Interviewer: The target is the ribonuclease P protein component from bacteria: MLPRSHRLNKKQDIEKVFRFGRSVYVGNLGLRLAPNKLPVSRFTVVVSLKVSKKAVERNRLKRRLREILRQEIMPAVKNGIDGLILTQKPLLELSFDELKQQTITLFKKARLI

The starting antibody Fv, with heavy and light chains each numbered sequentially, is: VH: QVQLVQSGAEVKKPGSSVKVSCKASGGTSGLLVISWVRQAPGQGLEWMGWIELKEGNTNYAQKFQGRVIITADESSNTAYMELNSLKSEDTAVYYCAKETFIGGEEDDYDFTDVLDIWGQGTMVTVSS VL: DIVLTQTPLSLPVSLGDQASISCRSSQSVSFGALENGLHWYLQKPGQSPKLLIYKVSERASGVPDRFSGSGSGTDFTLKISRVEAEDLGVYFCSQTSGSSRLTFGAGTKLELK

Backbone model:
């Protein structure tokens, strides 16, 4: 679980990243970014109904990605960024290590780590 | 209900500049975002850029980068589009349009932006 | 930028005909939650464009049910089940990929034979 100060959770803040952000992609994983005016970066994991109609599957994917963010990304991530982690259905079939590696590659491609 | 009213038609010489205004009125709730779209006679639609009026953030189409300046006056809900170094190819109707953000429920995340309210258009004619 | 290719560019019809207009994108216009940024506009003679269909298949307010949109990935279609005189004009597809930049197709002129 991400620390509270690093959670992007207000609806209007999420909507601004959707509207005005820019995206980077690796496989079935995406990262949509916008600058914020904070001393920290904030993230939310987005798993839509098009990834799975089963809430159990969506929540599992969210939990796995949040743990990867906490373990591998947050210690080194560039500050001042709001980000949405974008997902597609094939991610449901990845192992934890495969998902972790794609997430690390994604953040390196975005130049955030 | 939002309405967009644009400034009147203009006739310009090559090498000059034009500045078209777009005033939004009526129940403008939330963040106001205005796009500029032009249409040469008998041609299609060409997006030029947008401005978000609260903080003045802009995004320009690559074709127009360096020639177009989009500005806003938040206090009057008015956006402006200035096109520099005019050529005869810039003869067109220039539209402003409001971007409306359509959101889904939180878990759905089925969001998009549309141009749902358009100004009447401003004819700019560039001739020697 | 994503290129939208409309076919046909001119579609002559008789009133009462079914009409079908194609829009093909140079790359997918969706990625998970950033999805279905494909829209249709109608410009009647002497008028500003008006939103007709958004998110591939959703009719804008006041749009008759004889208009339907469909498609996914890179291939999208607008259909009119029975053309009426008020339907004549130029139809544009548009995309809002990443919500930061917009593009339009070249337009399809629906006109009487």
């Amino acid at each position: 679980m991400l620390p509270r100060s690093h959670r992007l959770n207000k609806k209007q803040d999420i909507e601004k990243v959707f509207r005005f952000g820019r995206s980077v992609y690796v496989g079935n994983l995406g990262l949509r970014l916008a600058p914020n005016k904070l001393p920290v970066s904030r993230f939310t994991v987005v798993v839509s109904l098009k990834v799975s109609k089963k809430a159990v599957e969506r929540n599992r994917l969210k939990r796995r990605l949040r743990e990867i963010l906490r373990q591998e990304i947050m210690p080194a991530v560039k500050n001042g960024i709001d980000g949405l982690i974008l997902t597609q259905k094939p991610l449901l079939e990845l192992s934890f290590d495969e998902l972790k590696q794609q997430t690390i590659t994604l953040f390196k491609k975005a130049r955030l780590i | 209900q939002v309405q967009l009213v644009q400034s009147g038609a203009e006739v310009k010489k090559p090498g000059s500049s034009v500045k078209v205004s777009c005033k939004a009125s009526g129940g403008t709730s939330g963040l106001l975002v205005i796009s500029w779209v032009r249409q040469a006679p008998g041609q299609g639609l060409e997006w030029m850029g947008w401005i978000e009026l609260k903080e003045g953030n802009t995004n320009y189409a690559q074709k127009f980068q360096g020639r177009v300046i989009i500005t806003a006056d938040e206090s009057s809900n008015t956006a402006y589009m200035e096109l520099n170094s005019l050529k005869s190819e810039d003869t067109a109707v220039y539209y402003c349009a409001k971007e409306t953000f359509i959101g889904g429920e939180e878990d759905d995340y089925d969001f998009t932006d549309v141009l749902d309210i358009w100004g009447q258009g401003t004819m700019v004619t560039v001739s020697s | 930028d994503i290129v939208l290719t409309q076919t046909p560019l001119s579609l002559p019809v008789s009133l009462g005909d079914q009409a079908s207009i194609s829009c093909r994108s140079s790359q997918s216009v969706s990625f998970g939650a950033l999805e279905n940024g494909l829209h249709w506009y109608l410009q009647k003679p002497g008028q500003s464009p008006k939103l007709l269909i958004y998110k591939v298949s959703e009719r804008a307010s006041g749009v008759p049910d004889r208009f339907s949109g469909s498609g996914s990935g890179t291939d999208f279609t607008l259909k009119i089940s029975r053309v009426e005189a008020e339907d004549l004009g130029v139809y544009f597809c548009s995309q809002t990929s990443g919500s930061s930049r917009l593009t339009f197709g070249a337009g399809t002129k629906l006109e009487l034979k």

Designer: All structures and binding effects here are computed, not measured.

Interviewer: Does light asparagine 36 to tryptophan give better affinity than the starting baseline?

Designer: No, predicted affinity is about equal. The asparagine only grazes target Lys50, while the tryptophan rests against target Phe18 and Arg32. Heavy-chain contacts shift too, with Tyr109 leaving target Phe18, so the ring may just trade one contact for another.

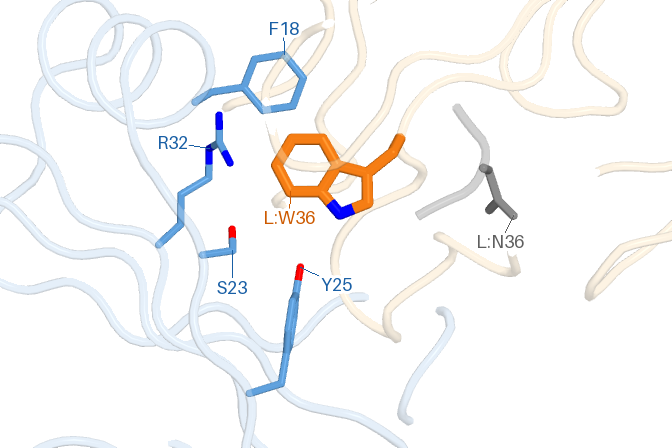
Light asparagine 36 to tryptophan near target Phe18 and Arg32, with the old side chain overlaid in gray, the new one orange and target residues blue. Each close-up shows one of several predicted models, with close polar atoms joined by dashes; only those that persist from model to model count as bonds in the text.

Interviewer: Would light serine 99 to methionine be a gain or a loss for binding?

Designer: Neither, as modelled. The serine has no consistent partner, and the longer methionine only brushes target Arg32. Heavy Phe111 reaches target Ile14, but light Ser100 loses its hydrogen bond to the backbone of target Gly21.

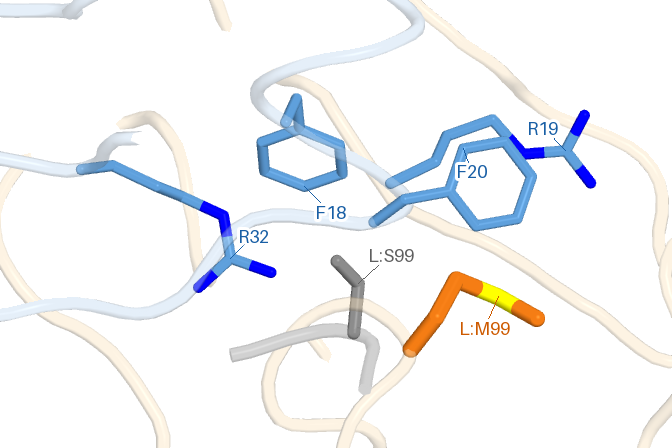
Light serine 99 to methionine, with target Phe18, Arg19, Phe20 and Arg32.

Interviewer: How do heavy leucine 31 to lysine and heavy phenylalanine 111 to valine affect the bound state?

Designer: Its predicted stability is essentially unaltered. The leucine lies against target Phe20, whereas the lysine just skims target Gln12. The valine keeps the phenylalanine's contact with target Phe18, suggesting that a smaller side chain can serve there.

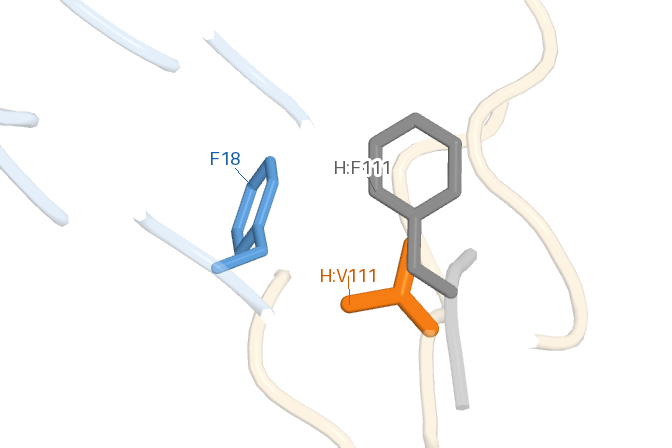
Heavy phenylalanine 111 to valine beside target Phe18.

Interviewer: So if I introduce heavy phenylalanine 101 to asparagine and light serine 100 to tyrosine, does binding go down?

Designer: Yes, predicted binding drops sharply. In the baseline, the phenylalanine lies across target Glu15, Phe18 and Arg19, and the serine hydrogen-bonds to the backbone of target Gly21. The new design cannot be placed reliably, so its contacts are unknown. Lost nonpolar surface or crowding by tyrosine could be responsible, but neither substitution can be singled out.

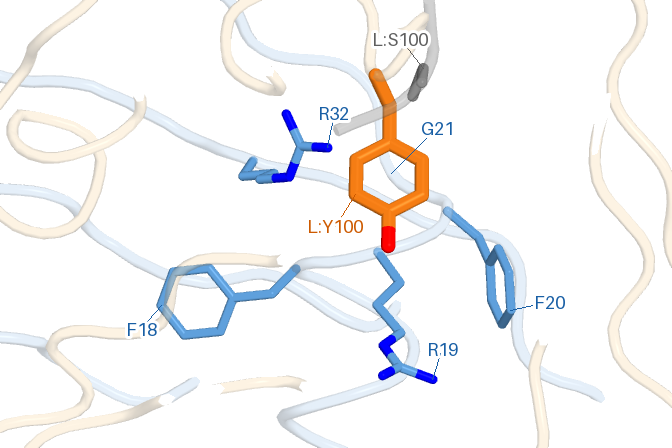
Light serine 100 to tyrosine, with target Phe18, Arg19, Gly21 and Arg32.

Interviewer: Do heavy phenylalanine 111 to glutamate and light asparagine 36 to leucine improve affinity?

Designer: No, computed affinity is about the same. Even glutamate stays against target Phe18, perhaps through its methylene groups. The leucine gives up the asparagine's faint contact with target Lys50, which now hydrogen-bonds to the backbone of light Gly32.

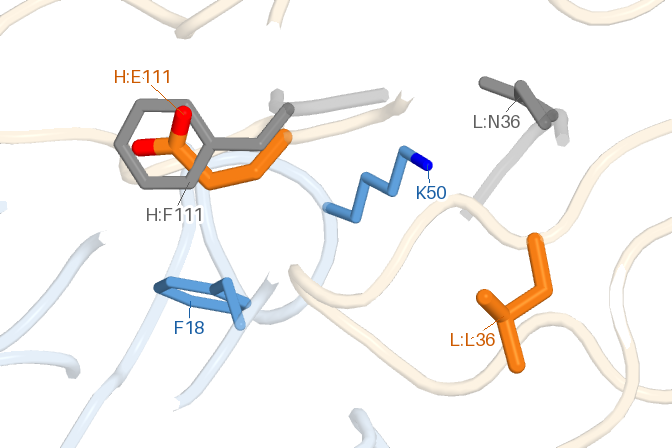
Heavy phenylalanine 111 to glutamate and light asparagine 36 to leucine, with target Phe18 and Lys50.

Interviewer: Would heavy phenylalanine 101 to lysine with heavy phenylalanine 111 to tyrosine be a gain or a loss?

Designer: Neither one is predicted. The lysine loses target Phe18 but stays against target Glu15 and Arg19, forming a salt bridge with the glutamate. The tyrosine keeps target Phe18 and adds Glu15, while heavy Glu52 leaves target Phe20. The new charge pair may offset the lost packing.

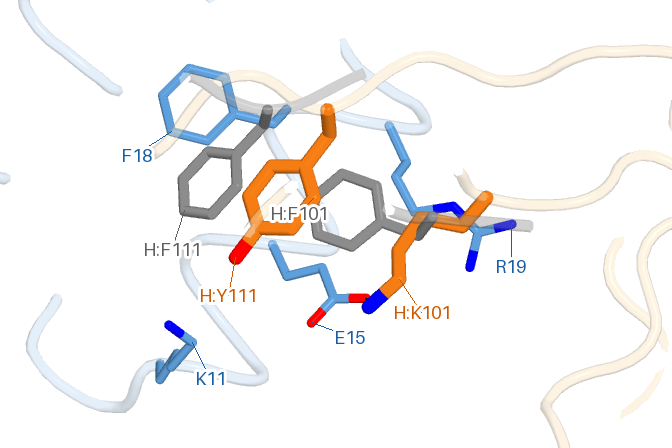
Heavy phenylalanine 101 to lysine and phenylalanine 111 to tyrosine, with target Glu15, Phe18 and Arg19.

Interviewer: How would you characterise the impact of heavy valine 33 to serine on the bound state?

Designer: It is destabilised in the model. This CDR-H1 valine sits against target Phe20, while serine hardly reaches that ring or target Arg19. A small polar group probably covers the aromatic surface poorly. Heavy Asp113 also loses packing against target Arg19, and light Ser100 its hydrogen bond to target Gly21.

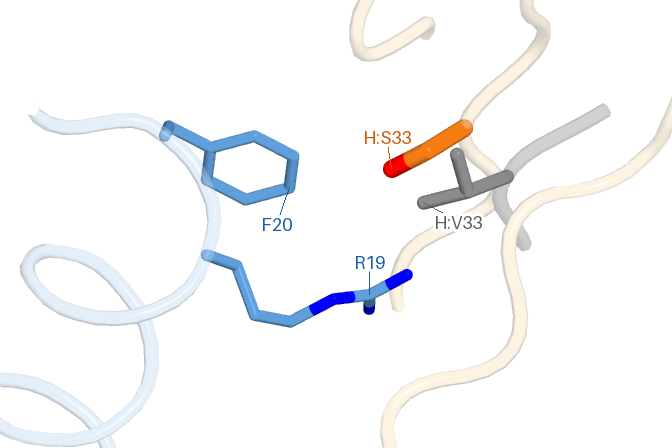
Heavy valine 33 to serine beside target Arg19 and Phe20.

Interviewer: If I introduce heavy threonine 100 to methionine and light serine 99 to glycine, does binding go down?

Designer: Yes, it is predicted to drop. The methionine loses the threonine's marginal contact with target Arg19, the glycine comes just within reach of target Gly21, and heavy Val33 gains target Arg19. These small shifts don't explain the loss.

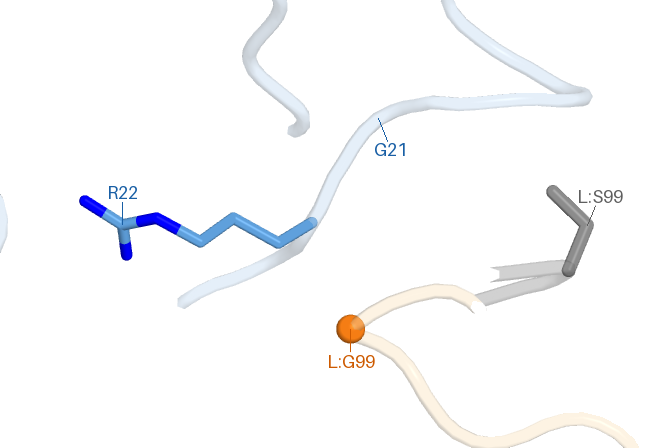
Light serine 99 to glycine near target Gly21 and Arg22, with the old binder overlaid on the new pose.

Interviewer: Does heavy leucine 31 to isoleucine give better affinity than the baseline?

Designer: No, expected affinity is about equal. The side chain moves from target Phe20 to Gln12, Glu15 and Lys16 on the target's helix. Heavy Tyr109 exchanges target Phe18 for Val47 and Ser48. This looks like an even trade, and the starting design remains the baseline.

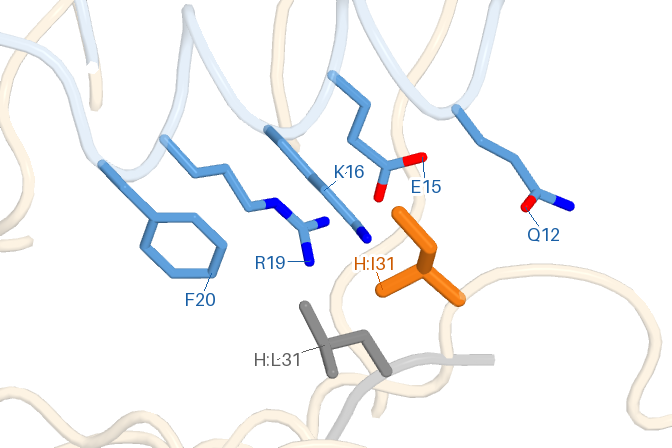
Heavy leucine 31 to isoleucine, with target Gln12, Glu15, Lys16 and Phe20.

Interviewer: Would heavy asparagine 57 to arginine with heavy glutamate 99 to leucine be a gain or a loss?

Designer: A predicted gain. The CDR-H2 asparagine has no lasting contact, but arginine reaches target Phe20, as heavy Leu31 and Val33 shift from that ring to nearby helix residues. In CDR-H3, leucine keeps the backbone hydrogen bond to target Arg19 and adds packing against it. Arginine can lie along an aromatic ring, and leucine suits an arginine's hydrocarbon stem, so either may contribute. Both enter the baseline.

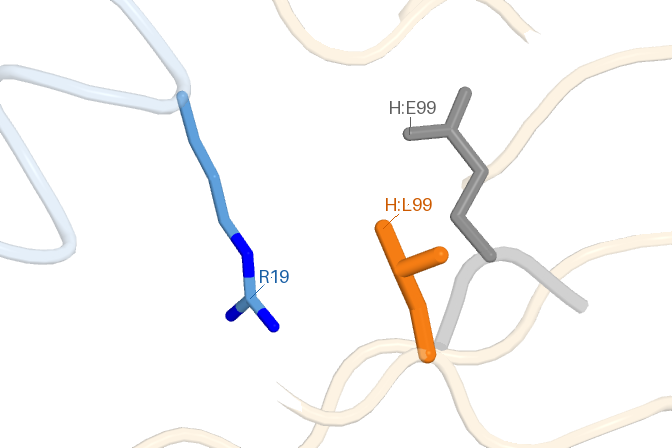
Heavy glutamate 99 to leucine beside target Arg19.

Interviewer: What does light phenylalanine 31 to threonine do to the bound state?

Designer: Its computed stability hardly changes. The CDR-L1 phenylalanine covers target Tyr25, Asn28, Leu29, Leu86, Thr87 and Gln88, and threonine holds on to none of them. The contacts don't explain why losing that patch costs so little. The baseline keeps phenylalanine.

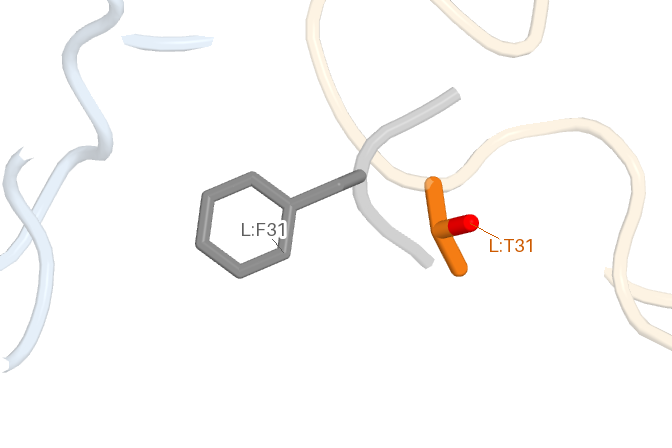
Light phenylalanine 31 to threonine, with the old binder overlaid and no target residue close enough to draw.

Interviewer: If I introduce heavy leucine 31 to isoleucine and heavy leucine 99 to isoleucine, does binding go down?

Designer: No, it holds steady in the prediction. Either side chain at heavy 31 meets target Glu15 and Lys16. Heavy Ile99 loses the backbone hydrogen bond and most of the packing with target Arg19. However, heavy Trp50 and light Ser100 pick up that arginine, and heavy Asp107 pairs with target Lys62, which may compensate.

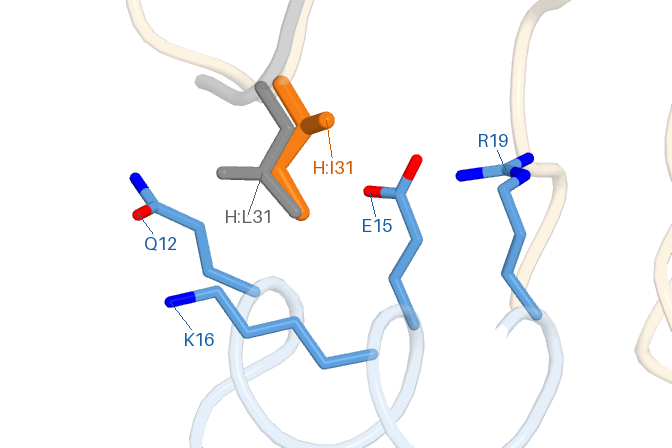
Heavy leucine 31 to isoleucine, with target Gln12, Glu15, Lys16 and Arg19.

Interviewer: Does heavy tyrosine 109 to glutamate give better affinity than the baseline?

Designer: Yes, far better predicted affinity. The tyrosine rests on target Val46 and Ser48 and hydrogen-bonds to target Lys62, while the glutamate merely grazes Val46. The gains appear elsewhere in CDR-H3: heavy Phe101 reaches target Ile14, the backbone of heavy Gly103 bonds to target Lys11, and heavy Asp107 makes a backbone-to-backbone hydrogen bond with target Val47. Removing the ring plausibly lets the loop settle, and negative charge may suit this basic surface. This design becomes the baseline.

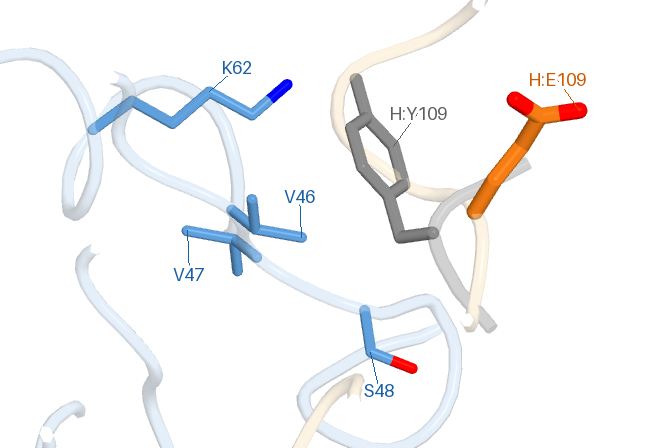
Heavy tyrosine 109 to glutamate, with target Val46, Val47, Ser48 and Lys62.

Interviewer: Would heavy aspartate 110 to tyrosine be a gain or a loss?

Designer: A large predicted loss. The aspartate hydrogen-bonds to target Ser48 and forms a salt bridge with target Lys50, whereas the uncharged tyrosine only leans on that lysine. The loop's backbone hydrogen bonds to target Lys11 and Val47 also vanish, suggesting that the short carboxylate anchors much of CDR-H3.

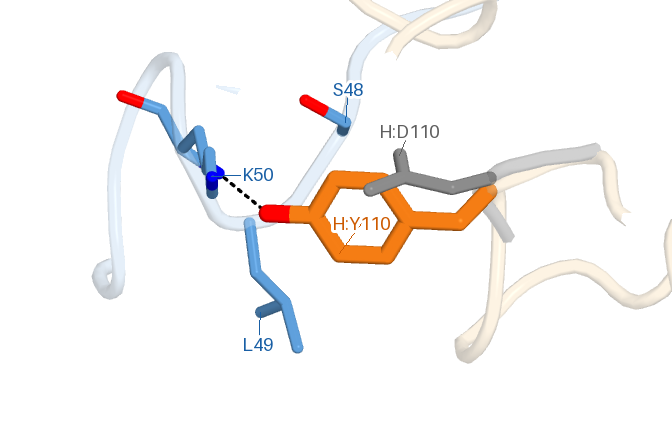
Heavy aspartate 110 to tyrosine, with target Ser48, Leu49 and Lys50.

Interviewer: How do light phenylalanine 31 to tyrosine and light serine 99 to glutamine affect the bound state?

Designer: The modelled complex is destabilised. The tyrosine keeps target Tyr25 and Gln88 but loses Asn28, Leu29, Gly30 and Leu86. The glutamine replaces the serine's glancing contacts with a hydrogen bond to the backbone of target Gly21. Since threonine at light 31 is tolerated on an earlier baseline, lost packing alone is a doubtful explanation. The added hydroxyl or the glutamine may fit poorly.

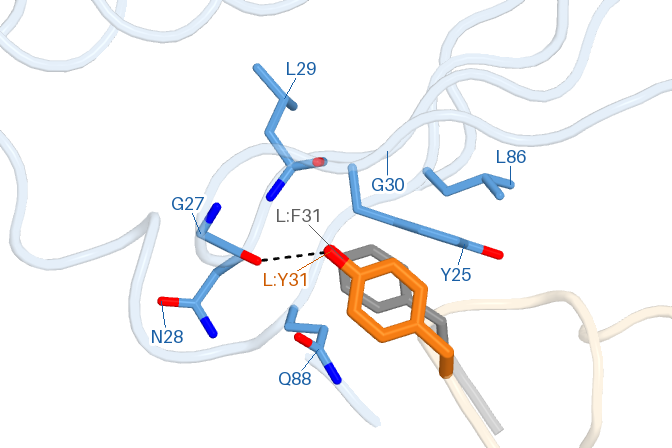
Light phenylalanine 31 to tyrosine, with target Tyr25, Asn28, Leu29, Gly30, Leu86 and Gln88.

Interviewer: So if I introduce heavy glycine 104 to glutamate and heavy threonine 112 to serine, does binding go down?

Designer: No, predicted binding holds steady. Where glycine only skims target Lys11, the glutamate forms a salt bridge. But heavy Glu105 loses its own bridge to that lysine, and heavy Gly103 its hydrogen bond, so one acid seems simply to replace another. The serine, like the threonine, scarcely meets target Phe18.

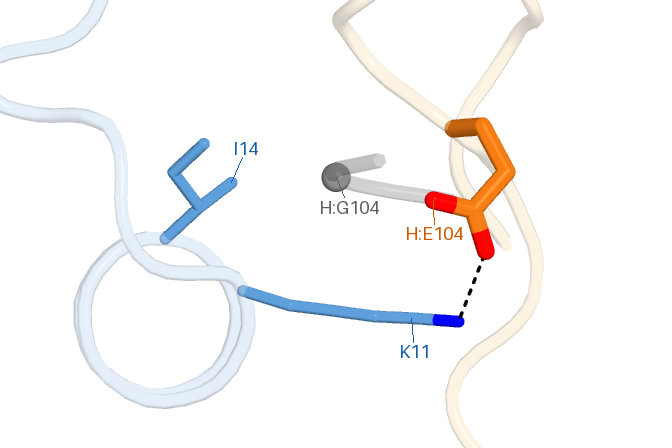
Heavy glycine 104 to glutamate beside target Lys11 and Ile14.

Interviewer: Which design comes out best overall?

Designer: The one carrying heavy asparagine 57 to arginine, glutamate 99 to leucine and tyrosine 109 to glutamate, predicted to bind far better than the start: VH: QVQLVQSGAEVKKPGSSVKVSCKASGGTSGLLVISWVRQAPGQGLEWMGWIELKEGRTNYAQKFQGRVIITADESSNTAYMELNSLKSEDTAVYYCAKLTFIGGEEDDEDFTDVLDIWGQGTMVTVSS VL: DIVLTQTPLSLPVSLGDQASISCRSSQSVSFGALENGLHWYLQKPGQSPKLLIYKVSERASGVPDRFSGSGSGTDFTLKISRVEAEDLGVYFCSQTSGSSRLTFGAGTKLELK

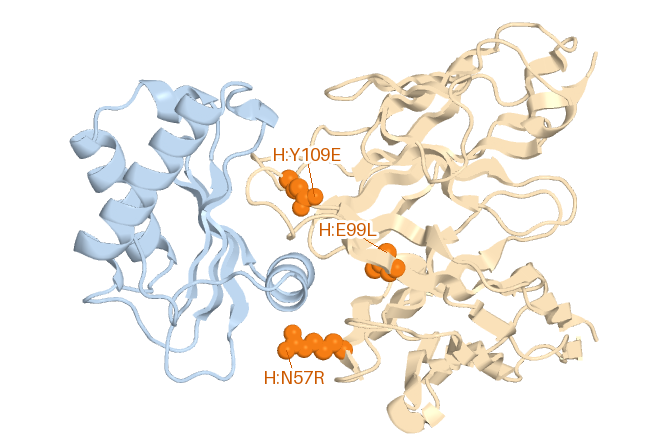
The whole final complex, with the target pale blue, the binder pale orange and side chains that differ from the start as orange spheres.

Interviewer: What does this target want from a binder?

Designer: The predictions favor an acidic CDR-H3, with glutamate rather than tyrosine at heavy 109 and aspartate at heavy 110 facing target Ser48 and Lys50. Heavy Glu105 pairs with target Lys11, heavy Asp107 with target Lys62 and Arg66, heavy Asp108 with target Arg58, and heavy Asp113 with target Arg19, though no substitution tests these.

They also favor covering target Phe18, Arg19 and Phe20, using nonpolar heavy Val33, Trp50 and Phe101, light Leu34, and the pair of heavy Arg57 and Leu99. Heavy 31 and 111 and light 36 appear more forgiving.

They argue against serine at heavy 33 and tyrosine at heavy 110, and against three combinations: heavy Asn101 with light Tyr100, heavy Met100 with light Gly99, and light Tyr31 with light Gln99. A new contact that merely displaces an existing one brings little predicted benefit.